How does an antibody grip a surface made mostly of β-strands and covered in polar side chains? That is the problem at this site on an adhesin from Burkholderiaceae. Glutamates, lysines, serines and threonines surround a few hydrophobic residues, and any polar group that a binder covers gives up water and needs a partner in return.

Here is the target: MKSLLTIALFLLPMVARAEVTSETFCFSSGSEHPINFEMRTYYDSTIKFSSAFVKYQNAKRPIPLVLDNSTSETPSEDASDQETTTWIEVFNGQATGEYEMITQGTQVSSMVYTSKKKNKKTGFVLNTSAMAEGDCKW

And here is our starting antibody Fv: VH: EVQLQQSGPELEKPGASVKISCKASGYTFTKYTMNWVKQSNGKSLEWIGNIRAGSGDTSYNQKFKGRATLTVDKSSSTAYMQLKSLTSEDSAVYYCARSTLTVDFFEYWGQGTTLTVSS VL: DIQMTQSPASLSASVGETVTITCRASKNIEILLAWYQQKQGKSPQLLVYNANTLREGVPSRFSGSGSGTQFSLKINSLQPEDFGSYYCQHYSEDPVTFGGGTKLEIK

In silico complex, binder last:
Amino acid sequence: MKSLLTIALFLLPMVARAEVTSETFCFSSGSEHPINFEMRTYYDSTIKFSSAFVKYQNAKRPIPLVLDNSTSETPSEDASDQETTTWIEVFNGQATGEYEMITQGTQVSSMVYTSKKKNKKTGFVLNTSAMAEGDCKW
Amino acid sequence: EVQLQQSGPELEKPGASVKISCKASGYTFTKYTMNWVKQSNGKSLEWIGNIRAGSGDTSYNQKFKGRATLTVDKSSSTAYMQLKSLTSEDSAVYYCARSTLTVDFFEYWGQGTTLTVSS
Amino acid sequence: DIQMTQSPASLSASVGETVTITCRASKNIEILLAWYQQKQGKSPQLLVYNANTLREGVPSRFSGSGSGTQFSLKINSLQPEDFGSYYCQHYSEDPVTFGGGTKLEIK
């Protein structure tokens, strides 16, 4: 005779672990004397918050970025998602420009900085040879 | 599927105004920029300006500033271009074209709207 | 304004040939250049952006190259559907401007 034990299993509330994922990108402009910067992005899945910074090769400090816009499209059923993310550059308390990154799956297909002061754009390409163990080595 | 559907052909008199619509579907309208491009004689392409659909911020080619007015209606996902003080030189095909917020290459185009300004 | 000089203005070629279209900018635009195809009676269609990045779904027989002021669009092994007009366009600063176009015709 099997007694049906009513297990009041304490469904321990899954303590939502703050899980922050990060990505590092090494970008270079296409000039003879390239402009080089590291971009790091962070995503906290618990509070659904994104943050980022850029660190230029010769700068003392990183520059914080504020997420402005993020979109995702699936160009076709068999294609990877295309994500377009725009970040506002904040320097000395002012919005100084915008970074736009386009990714297709795991590939970066575009990185363009638009200077607010000059309304002039600078294109960057991923520099995979600079990536070393999660850092950019220029 | 991203689609940009433009209003039909227009015939106007010199000195009149015209308003061309571009209805967007298949994407989040307020997360992109809508551009307007004039094509003269089936060949020459000129950028008129753009509008960020979310903020309503506009930029104009100086050649069209003061004559062209770009607006959006977010509730209908529709962009508009108004062109006033028409001359025969305004006879052309006008396209709407979507870009990202900050970078102006045009991934999607409307079918075009033919404007004829009679003499 | 940045002037985009495109050449040739017209070009005749046969299916299977390789053609190259060039575009020169009056100012350094780095890599901020797009290429469009326009078939007769249709809207332009994006082929290439950032000088050499193919838009998703564009055949690999298309390739873009160049930086600074000199750019090229190369089409290997022309197909019947490749005939039409081609335009370059910069987006380095406002206003964005287009080349004068190249009409690619079947020989």
């Amino acid at each position: 005779m099997k007694s049906l034990l009513t297990i009041a299993l304490f469904l321990l509330p899954m303590v939502a672990r703050a899980e922050v994922t990060s990505e590092t990108f090494c970008f270079s402009s296409g000039s003879e004397h390239p402009i080089n910067f590291e971009m790091r992005t962070y995503y906290d899945s618990t509070i659904k918050f994104s943050s980022a910074f850029v660190k230029y090769q010769n700068a003392k400090r990183p520059i914080p970025l504020v997420l402005d816009n993020s979109t995702s499209e699936t160009p076709s059923e068999d294609a990877s998602d295309q994500e377009t993310t725009t970040w506002i550059e904040v320097f000395n308390g002012q919005a100084t420009g915008e970074y736009e990154m386009i990714t297709q799956g795991t590939q970066v297909s575009s990185m363009v900085y638009t200077s607010k002061k000059k309304n002039k754009k600078t294109g960057f390409v991923l520099n995979t040879s600079a990536m070393a163990e999660g850092d950019c080595k220029w | 599927e991203v689609q940009l559907q433009q209003s039909g052909p227009e015939l106007e008199k010199p000195g009149a105004s015209v308003k061309i619509s571009c209805k967007a579907s298949g994407y989040t309208f307020t997360k992109y920029t809508m551009n307007w491009v004039k094509q003269s004689n089936g060949k020459s392409l000129e950028w008129i300006g753009n509008i960020r659909a979310g903020s309503g911020d506009t930029s104009y080619n100086q050649k069209f500033k003061g004559r062209a007015t770009l607006t959006v209606d977010k509730s209908s996902s529709t962009a508009y271009m108004q062109l006033k003080s028409l001359t025969s030189e305004d006879s052309a095909v006008y396209y709407c074209a979507r870009s990202t917020l900050t970078v102006d290459f045009f991934e999607y185009w409307g079918q075009g709207t033919t404007l004829t300004v009679s003499s | 304004d940045i002037q985009m000089t495109q050449s040739p203005a017209s070009l005749s070629a046969s299916v299977g040939e390789t053609v190259t279209i060039t575009c020169r900018a009056s100012k350094n635009i780095e890599i901020l250049l797009a290429w469009y195809q326009q078939k007769q009676g249709k809207s332009p269609q994006l082929l290439v952006y950032n000088a050499n990045t193919l838009r998703e779904g564009v055949p690999s027989r298309f390739s873009g190259s160049g930086s600074g002021t000199q750019f090229s669009l190369k089409i290997n092994s022309l197909q019947p559907e490749d005939f039409g007009s081609y335009y370059c366009q910069h987006y380095s600063e406002d206003p964005v401007t287009f080349g004068g176009g190249t009409k690619l015709e079947i020989k």

All the structures and binding effects we discuss are computed predictions, not experimental findings. Numbering is sequential along each chain. Antibody residues carry the label VH or VL, and unlabelled residues belong to the target.

At the start, VH CDR-H1 lies along N69 to E73, CDR-H3 covers E98, E100 and V112, and VL meets S109, S110 and the stretch from K121 to G123. Each design is built on, and compared with, the best so far, which we call the reference.

## Design 1: VL S92I

We begin in CDR-L3 with VL S92I, and predicted binding is greatly reduced. The serine's backbone forms a hydrogen bond with the backbone of K121. With isoleucine, the complex cannot be placed reliably, so we have no new contacts to read. A β-branched side chain may crowd this close approach of the main chains. We keep the starting reference.

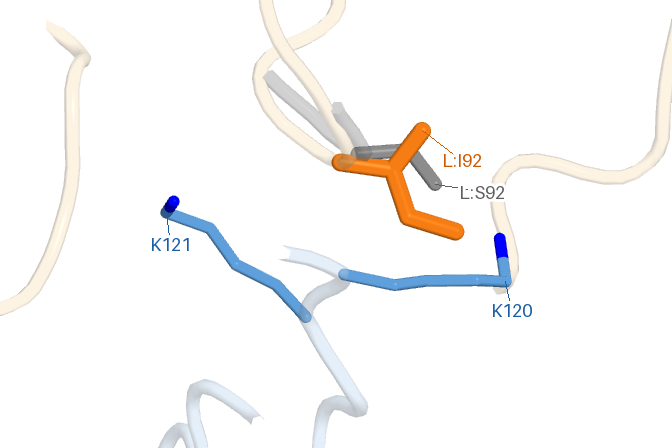
VL S92I overlaid on the reference pose near K120 and K121, with the old side chain gray, the new one orange and target residues blue. The close-ups each come from a single predicted structure, whose polar contacts are dashed; the text goes by what most predictions agree on, which may be fewer bonds.

## Design 2: VH T100I and VL E30K

With VH T100I and VL E30K, predicted affinity is much lower. VH T100, in CDR-H3, rests against E100 and hydrogen-bonds to it, while VL E30, in CDR-L1, only grazes K121 to G123. No dependable pose emerges for the mutant. Isoleucine removes a hydroxyl beside a carboxylate, and lysine brings positive charge near K121. Either could be costly, and we carry neither forward.

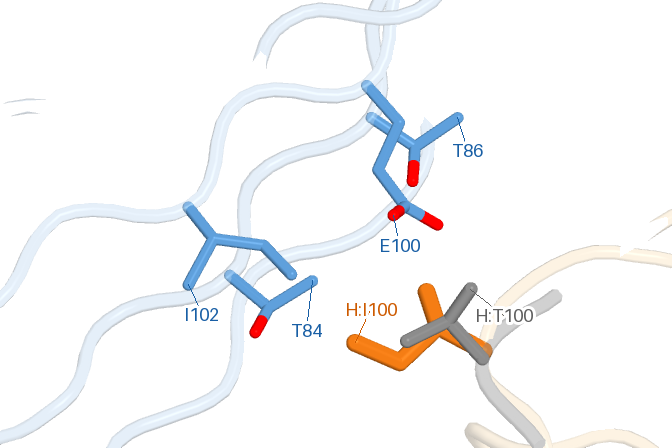
VH T100I overlaid on the reference pose, with T84, T86, E100 and I102.

## Design 3: VH R52Y and VL Y49F

Combine VH R52Y with VL Y49F, and the antibody is expected to be a far weaker binder. VH R52, in CDR-H2, makes a salt bridge with E98. The framework residue VL Y49 lies against S109 and hydrogen-bonds to it. The mutations remove the charge from one and the hydroxyl from the other, and the binding mode becomes uncertain. We cannot tell which loss matters more, and the reference stands.

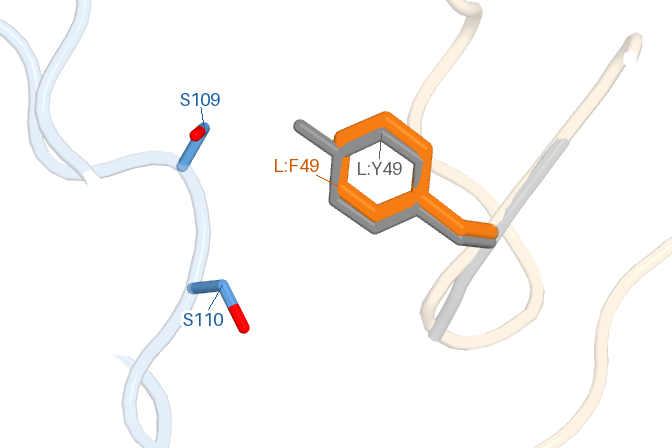
VL Y49F overlaid on the reference pose, beside S109 and S110.

## Design 4: VH T102V and VH Y108G

Next come VH T102V and VH Y108G, both in CDR-H3, and predicted binding is sharply reduced. VH T102 touches E98 and hydrogen-bonds to E100 and, through its backbone, to K121. VH Y108 only brushes E73. Without a trustworthy mutant structure, we can suggest two causes: valine keeps threonine's shape but lacks its hydroxyl, and glycine may loosen the base of the loop. We discard both mutations.

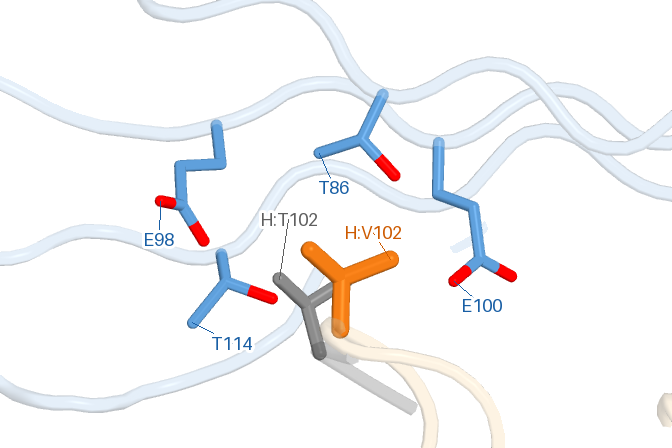
VH T102V overlaid on the reference pose, among T86, E98, E100 and T114.

## Design 5: VL S92K

Now we return to CDR-L3 with VL S92K, and predicted binding is improved. The main-chain hydrogen bond with K121 survives, and the new side chain adds its own bond to the K121 backbone. A lysine beside a lysine may sound unfavorable, but a flexible chain can deliver its amino group to a backbone carbonyl.

The surroundings adjust too. VH D104 gains a salt bridge with K121 and VL E56 settles against Q104, while VH T102 loses its backbone bond to K121. This design becomes the reference.

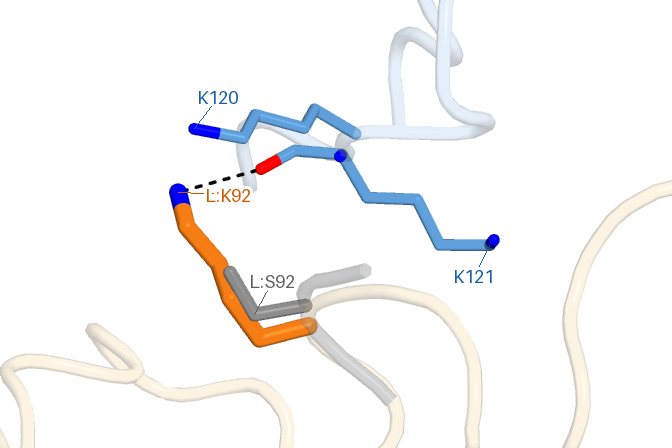
VL S92K beside K120 and K121.

## Design 6: VH K31R and VH T102D

For VH K31R together with VH T102D, predicted affinity is far lower. VH K31, in CDR-H1, lies against N69 and T71 and hydrogen-bonds with N69 and the S70 backbone. VH T102 still touches E98 and bonds to E100. The mutant has no convincing pose. Aspartate would put negative charge beside those glutamates, a plausible penalty, though the bulkier arginine could also disturb the fit. The reference stays.

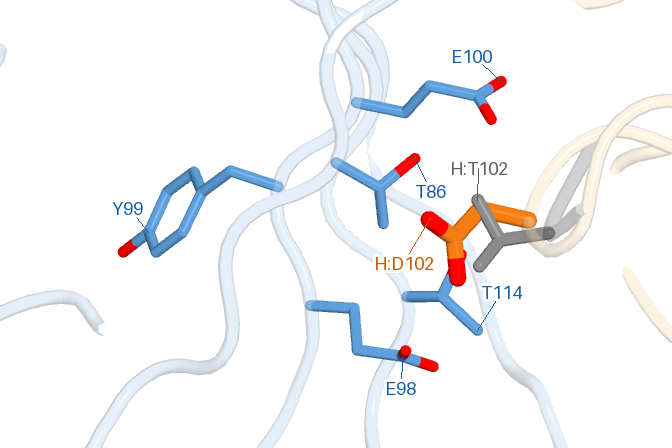
VH T102D overlaid on the reference pose, with T86, E98, Y99, E100 and T114.

## Design 7: VL K92A

What about VL K92A? Predicted binding is reduced. Alanine preserves the main-chain bond with K121 but cannot make the side-chain bond. The VH D104 salt bridge to K121 disappears, and the VH T102 backbone bond returns. This largely reverses design 5, suggesting that the lysine side chain helps organize the contacts around K121. We keep the lysine.

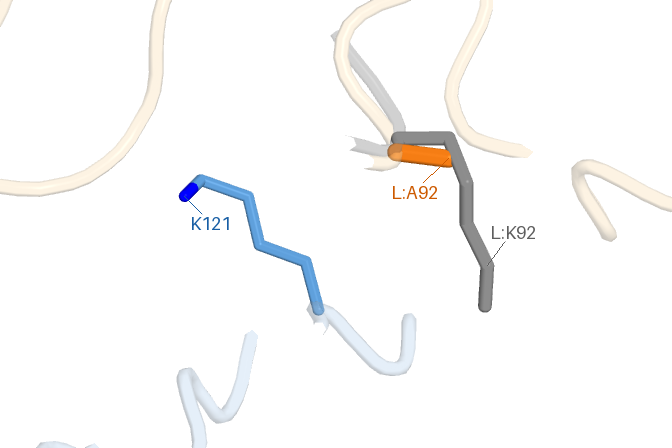
VL K92A next to K121.

## Design 8: VL Y49L and VL N50H

The pair VL Y49L and VL N50H is expected to give a weaker binder. Leucine loses the tyrosine's hydrogen bond and close fit with S109, leaving only glancing contact. In CDR-L2, histidine trades the asparagine's bond to the S109 backbone for a bond and packing with S110.

Farther away, VL E56 gains a hydrogen bond to Q104, but VH loses the R52 salt bridge to E98, the K31 backbone bond to N69 and the T100 contact with T84. The whole Fv may sit a little differently, and we cannot assign that to one mutation. We drop both.

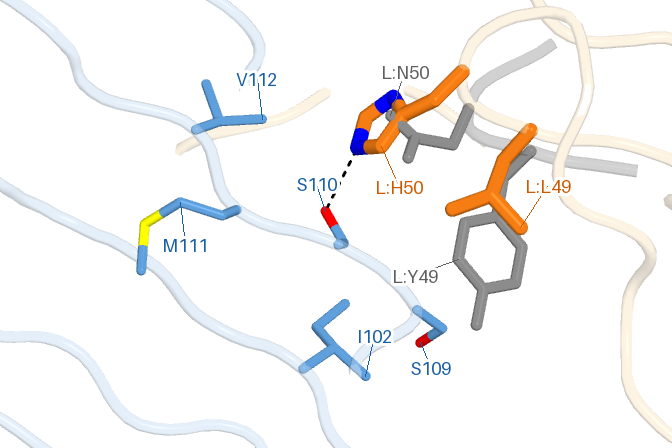
VL N50H and VL Y49L, with I102 and S109 through V112.

## Design 9: VL K92H

With VL K92H, predicted affinity is lower. Histidine keeps the main-chain bond to K121 and leans against K120, but the side-chain bond to the K121 backbone is gone, as is the contact between VH T100 and T84. The new packing apparently does not replace what the lysine's reach provides, so the reference holds.

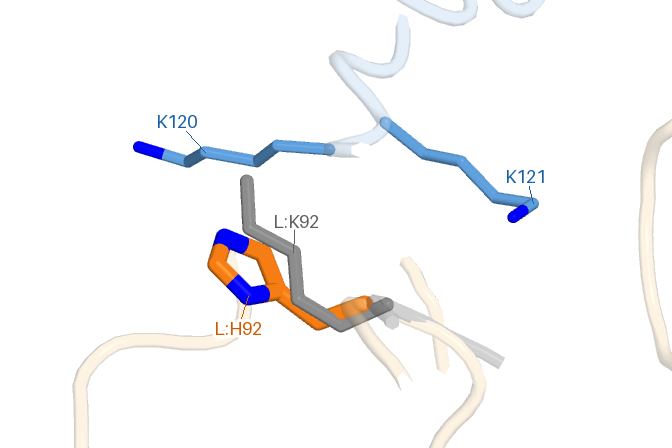
VL K92H alongside K120 and K121.

## Design 10: VL L32Y

VL L32Y, in CDR-L1, leaves predicted binding heavily reduced. The leucine nestles against V112 and K121, covering one of the site's few hydrophobic side chains. With tyrosine, the placement of the antibody is unresolved. The likely inference is that a long, rigid ring does not fit this space. Leucine stays.

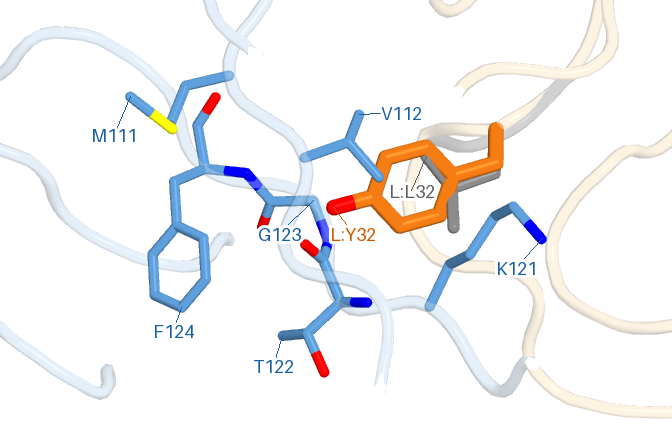
VL L32Y overlaid on the reference pose, with M111, V112 and K121 through F124.

## Design 11: VH R98H

The VH R98H design is expected to be a much weaker binder. This arginine, at the base of CDR-H3, forms a salt bridge with E73, and the mutant yields no reliable complex. Histidine is shorter and mostly uncharged at neutral pH, so it probably cannot sustain that pairing. We retain the arginine.

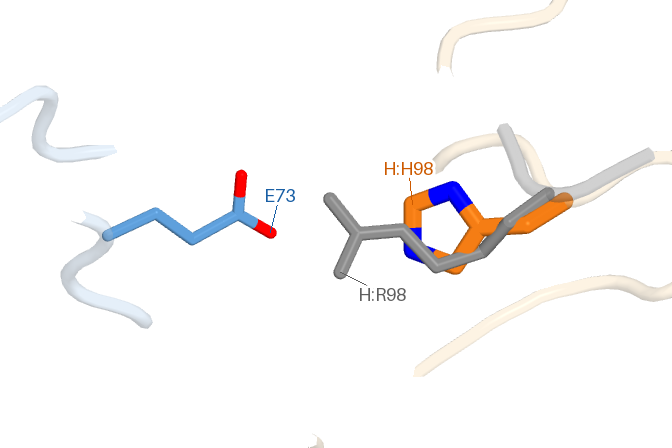
VH R98H and the target's E73.

## Design 12: VL E30Y

When we make VL E30Y, predicted affinity is substantially lower. In the current reference, the glutamate touches T122 and hydrogen-bonds to the G123 backbone. Tyrosine loses that bond and lies against S31 and T122. VL E56 leaves Q104, while VH T102 regains its backbone bond to K121 and VL K92 packs against that residue.

The lost bond, and the loss of negative charge near the target's lysines, may contribute, but the contacts do not fully explain so large a drop. The reference remains.

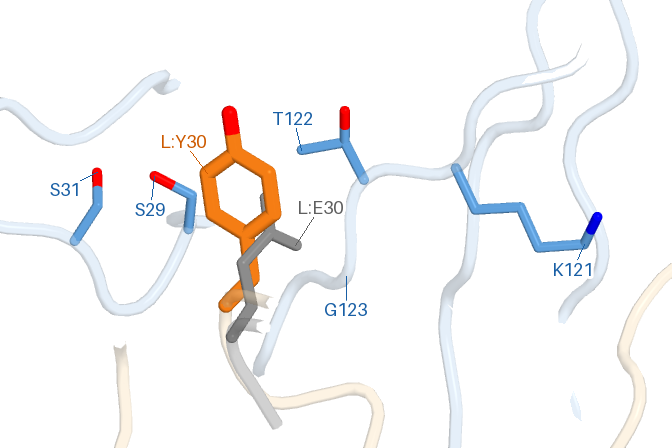
VL E30Y with S29, S31, K121, T122 and G123.

## Design 13: VH E107Q

Back in CDR-H3, we make VH E107Q, and predicted binding is improved. The glutamate hydrogen-bonds to Q82 but also sits close to the like charge of E73. Glutamine is similar in size, neutral, and only skims Q82. Relief of repulsion seems to be worth more here than the hydrogen bond. This is our new reference.

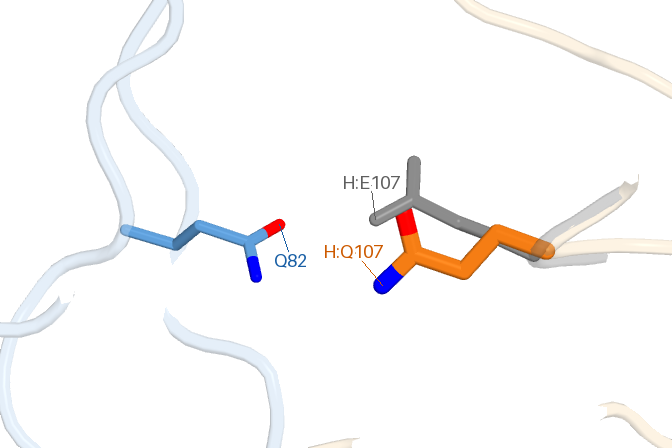
VH E107Q near Q82.

## Design 14: VH Y32H and VL T53I

With VH Y32H and VL T53I, we have a design expected to be a stronger binder. In CDR-H1, histidine keeps the tyrosine's packing against T71 but gives up its hydrogen bonds to T71 and E73. In CDR-L2, isoleucine fits against S109, which threonine scarcely reached.

CDR-H3 also engages more: VH L101 gains contact with T86 and a backbone bond to E100, and VH F105 meets I102. Closer overall packing may outweigh the lost bonds, though neither mutation can take the credit alone. We carry both forward.

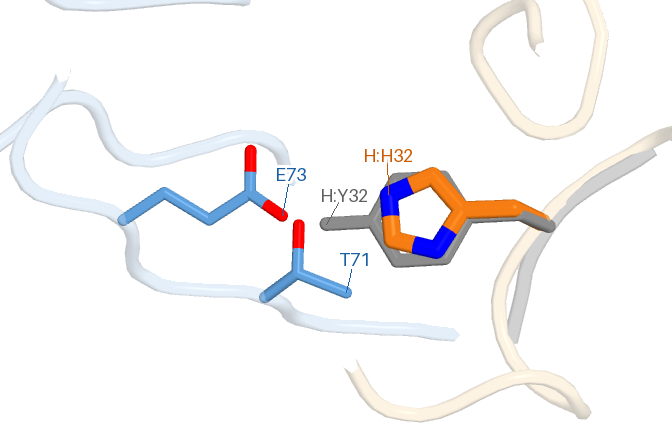
VH Y32H beside T71 and E73.

## What this target asks of a binder

Design 14 is the best overall, combining VH Y32H and VH E107Q with VL T53I and VL S92K. Its modelled interface is confident, and its predicted affinity is much higher than at the start.

Here is its sequence: VH: EVQLQQSGPELEKPGASVKISCKASGYTFTKHTMNWVKQSNGKSLEWIGNIRAGSGDTSYNQKFKGRATLTVDKSSSTAYMQLKSLTSEDSAVYYCARSTLTVDFFQYWGQGTTLTVSS VL: DIQMTQSPASLSASVGETVTITCRASKNIEILLAWYQQKQGKSPQLLVYNANILREGVPSRFSGSGSGTQFSLKINSLQPEDFGSYYCQHYKEDPVTFGGGTKLEIK

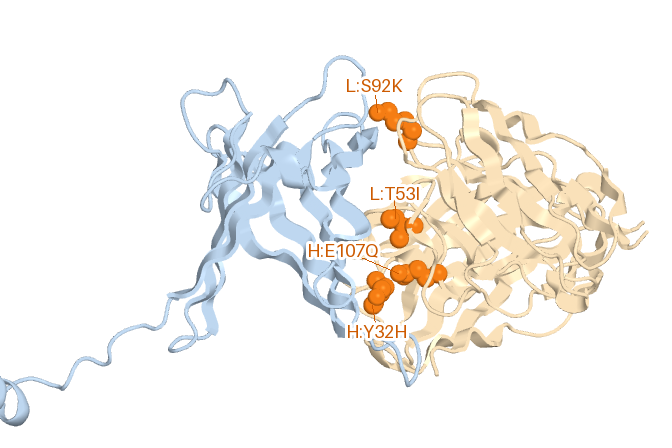
The final complex, with the target pale blue, the antibody pale orange and side chains that differ from the start as orange spheres.

Across the target's acidic patch, the predictions favor long, positive side chains, VH R98 for E73 and VH R52 for E98, with neutral glutamine at VH 107. They favor small hydroxyl donors at VH 100 and 102 to meet E100. The evidence is firmest for VH 98 and 107, which were changed alone.

On the VL side, they favor leucine at 32 against V112, glutamate at 30 by the G123 backbone, and lysine at 92, where both main chain and side chain bond to K121. With less certainty, they support keeping VL Y49 and VL N50 by the serines, and adding VL I53 together with VH H32.

What the predictions advise against is negative charge facing the glutamates, tyrosine at VL 30 or 32, isoleucine at VL 92, and removing a polar partner without gaining a better fit or relieving a repulsion.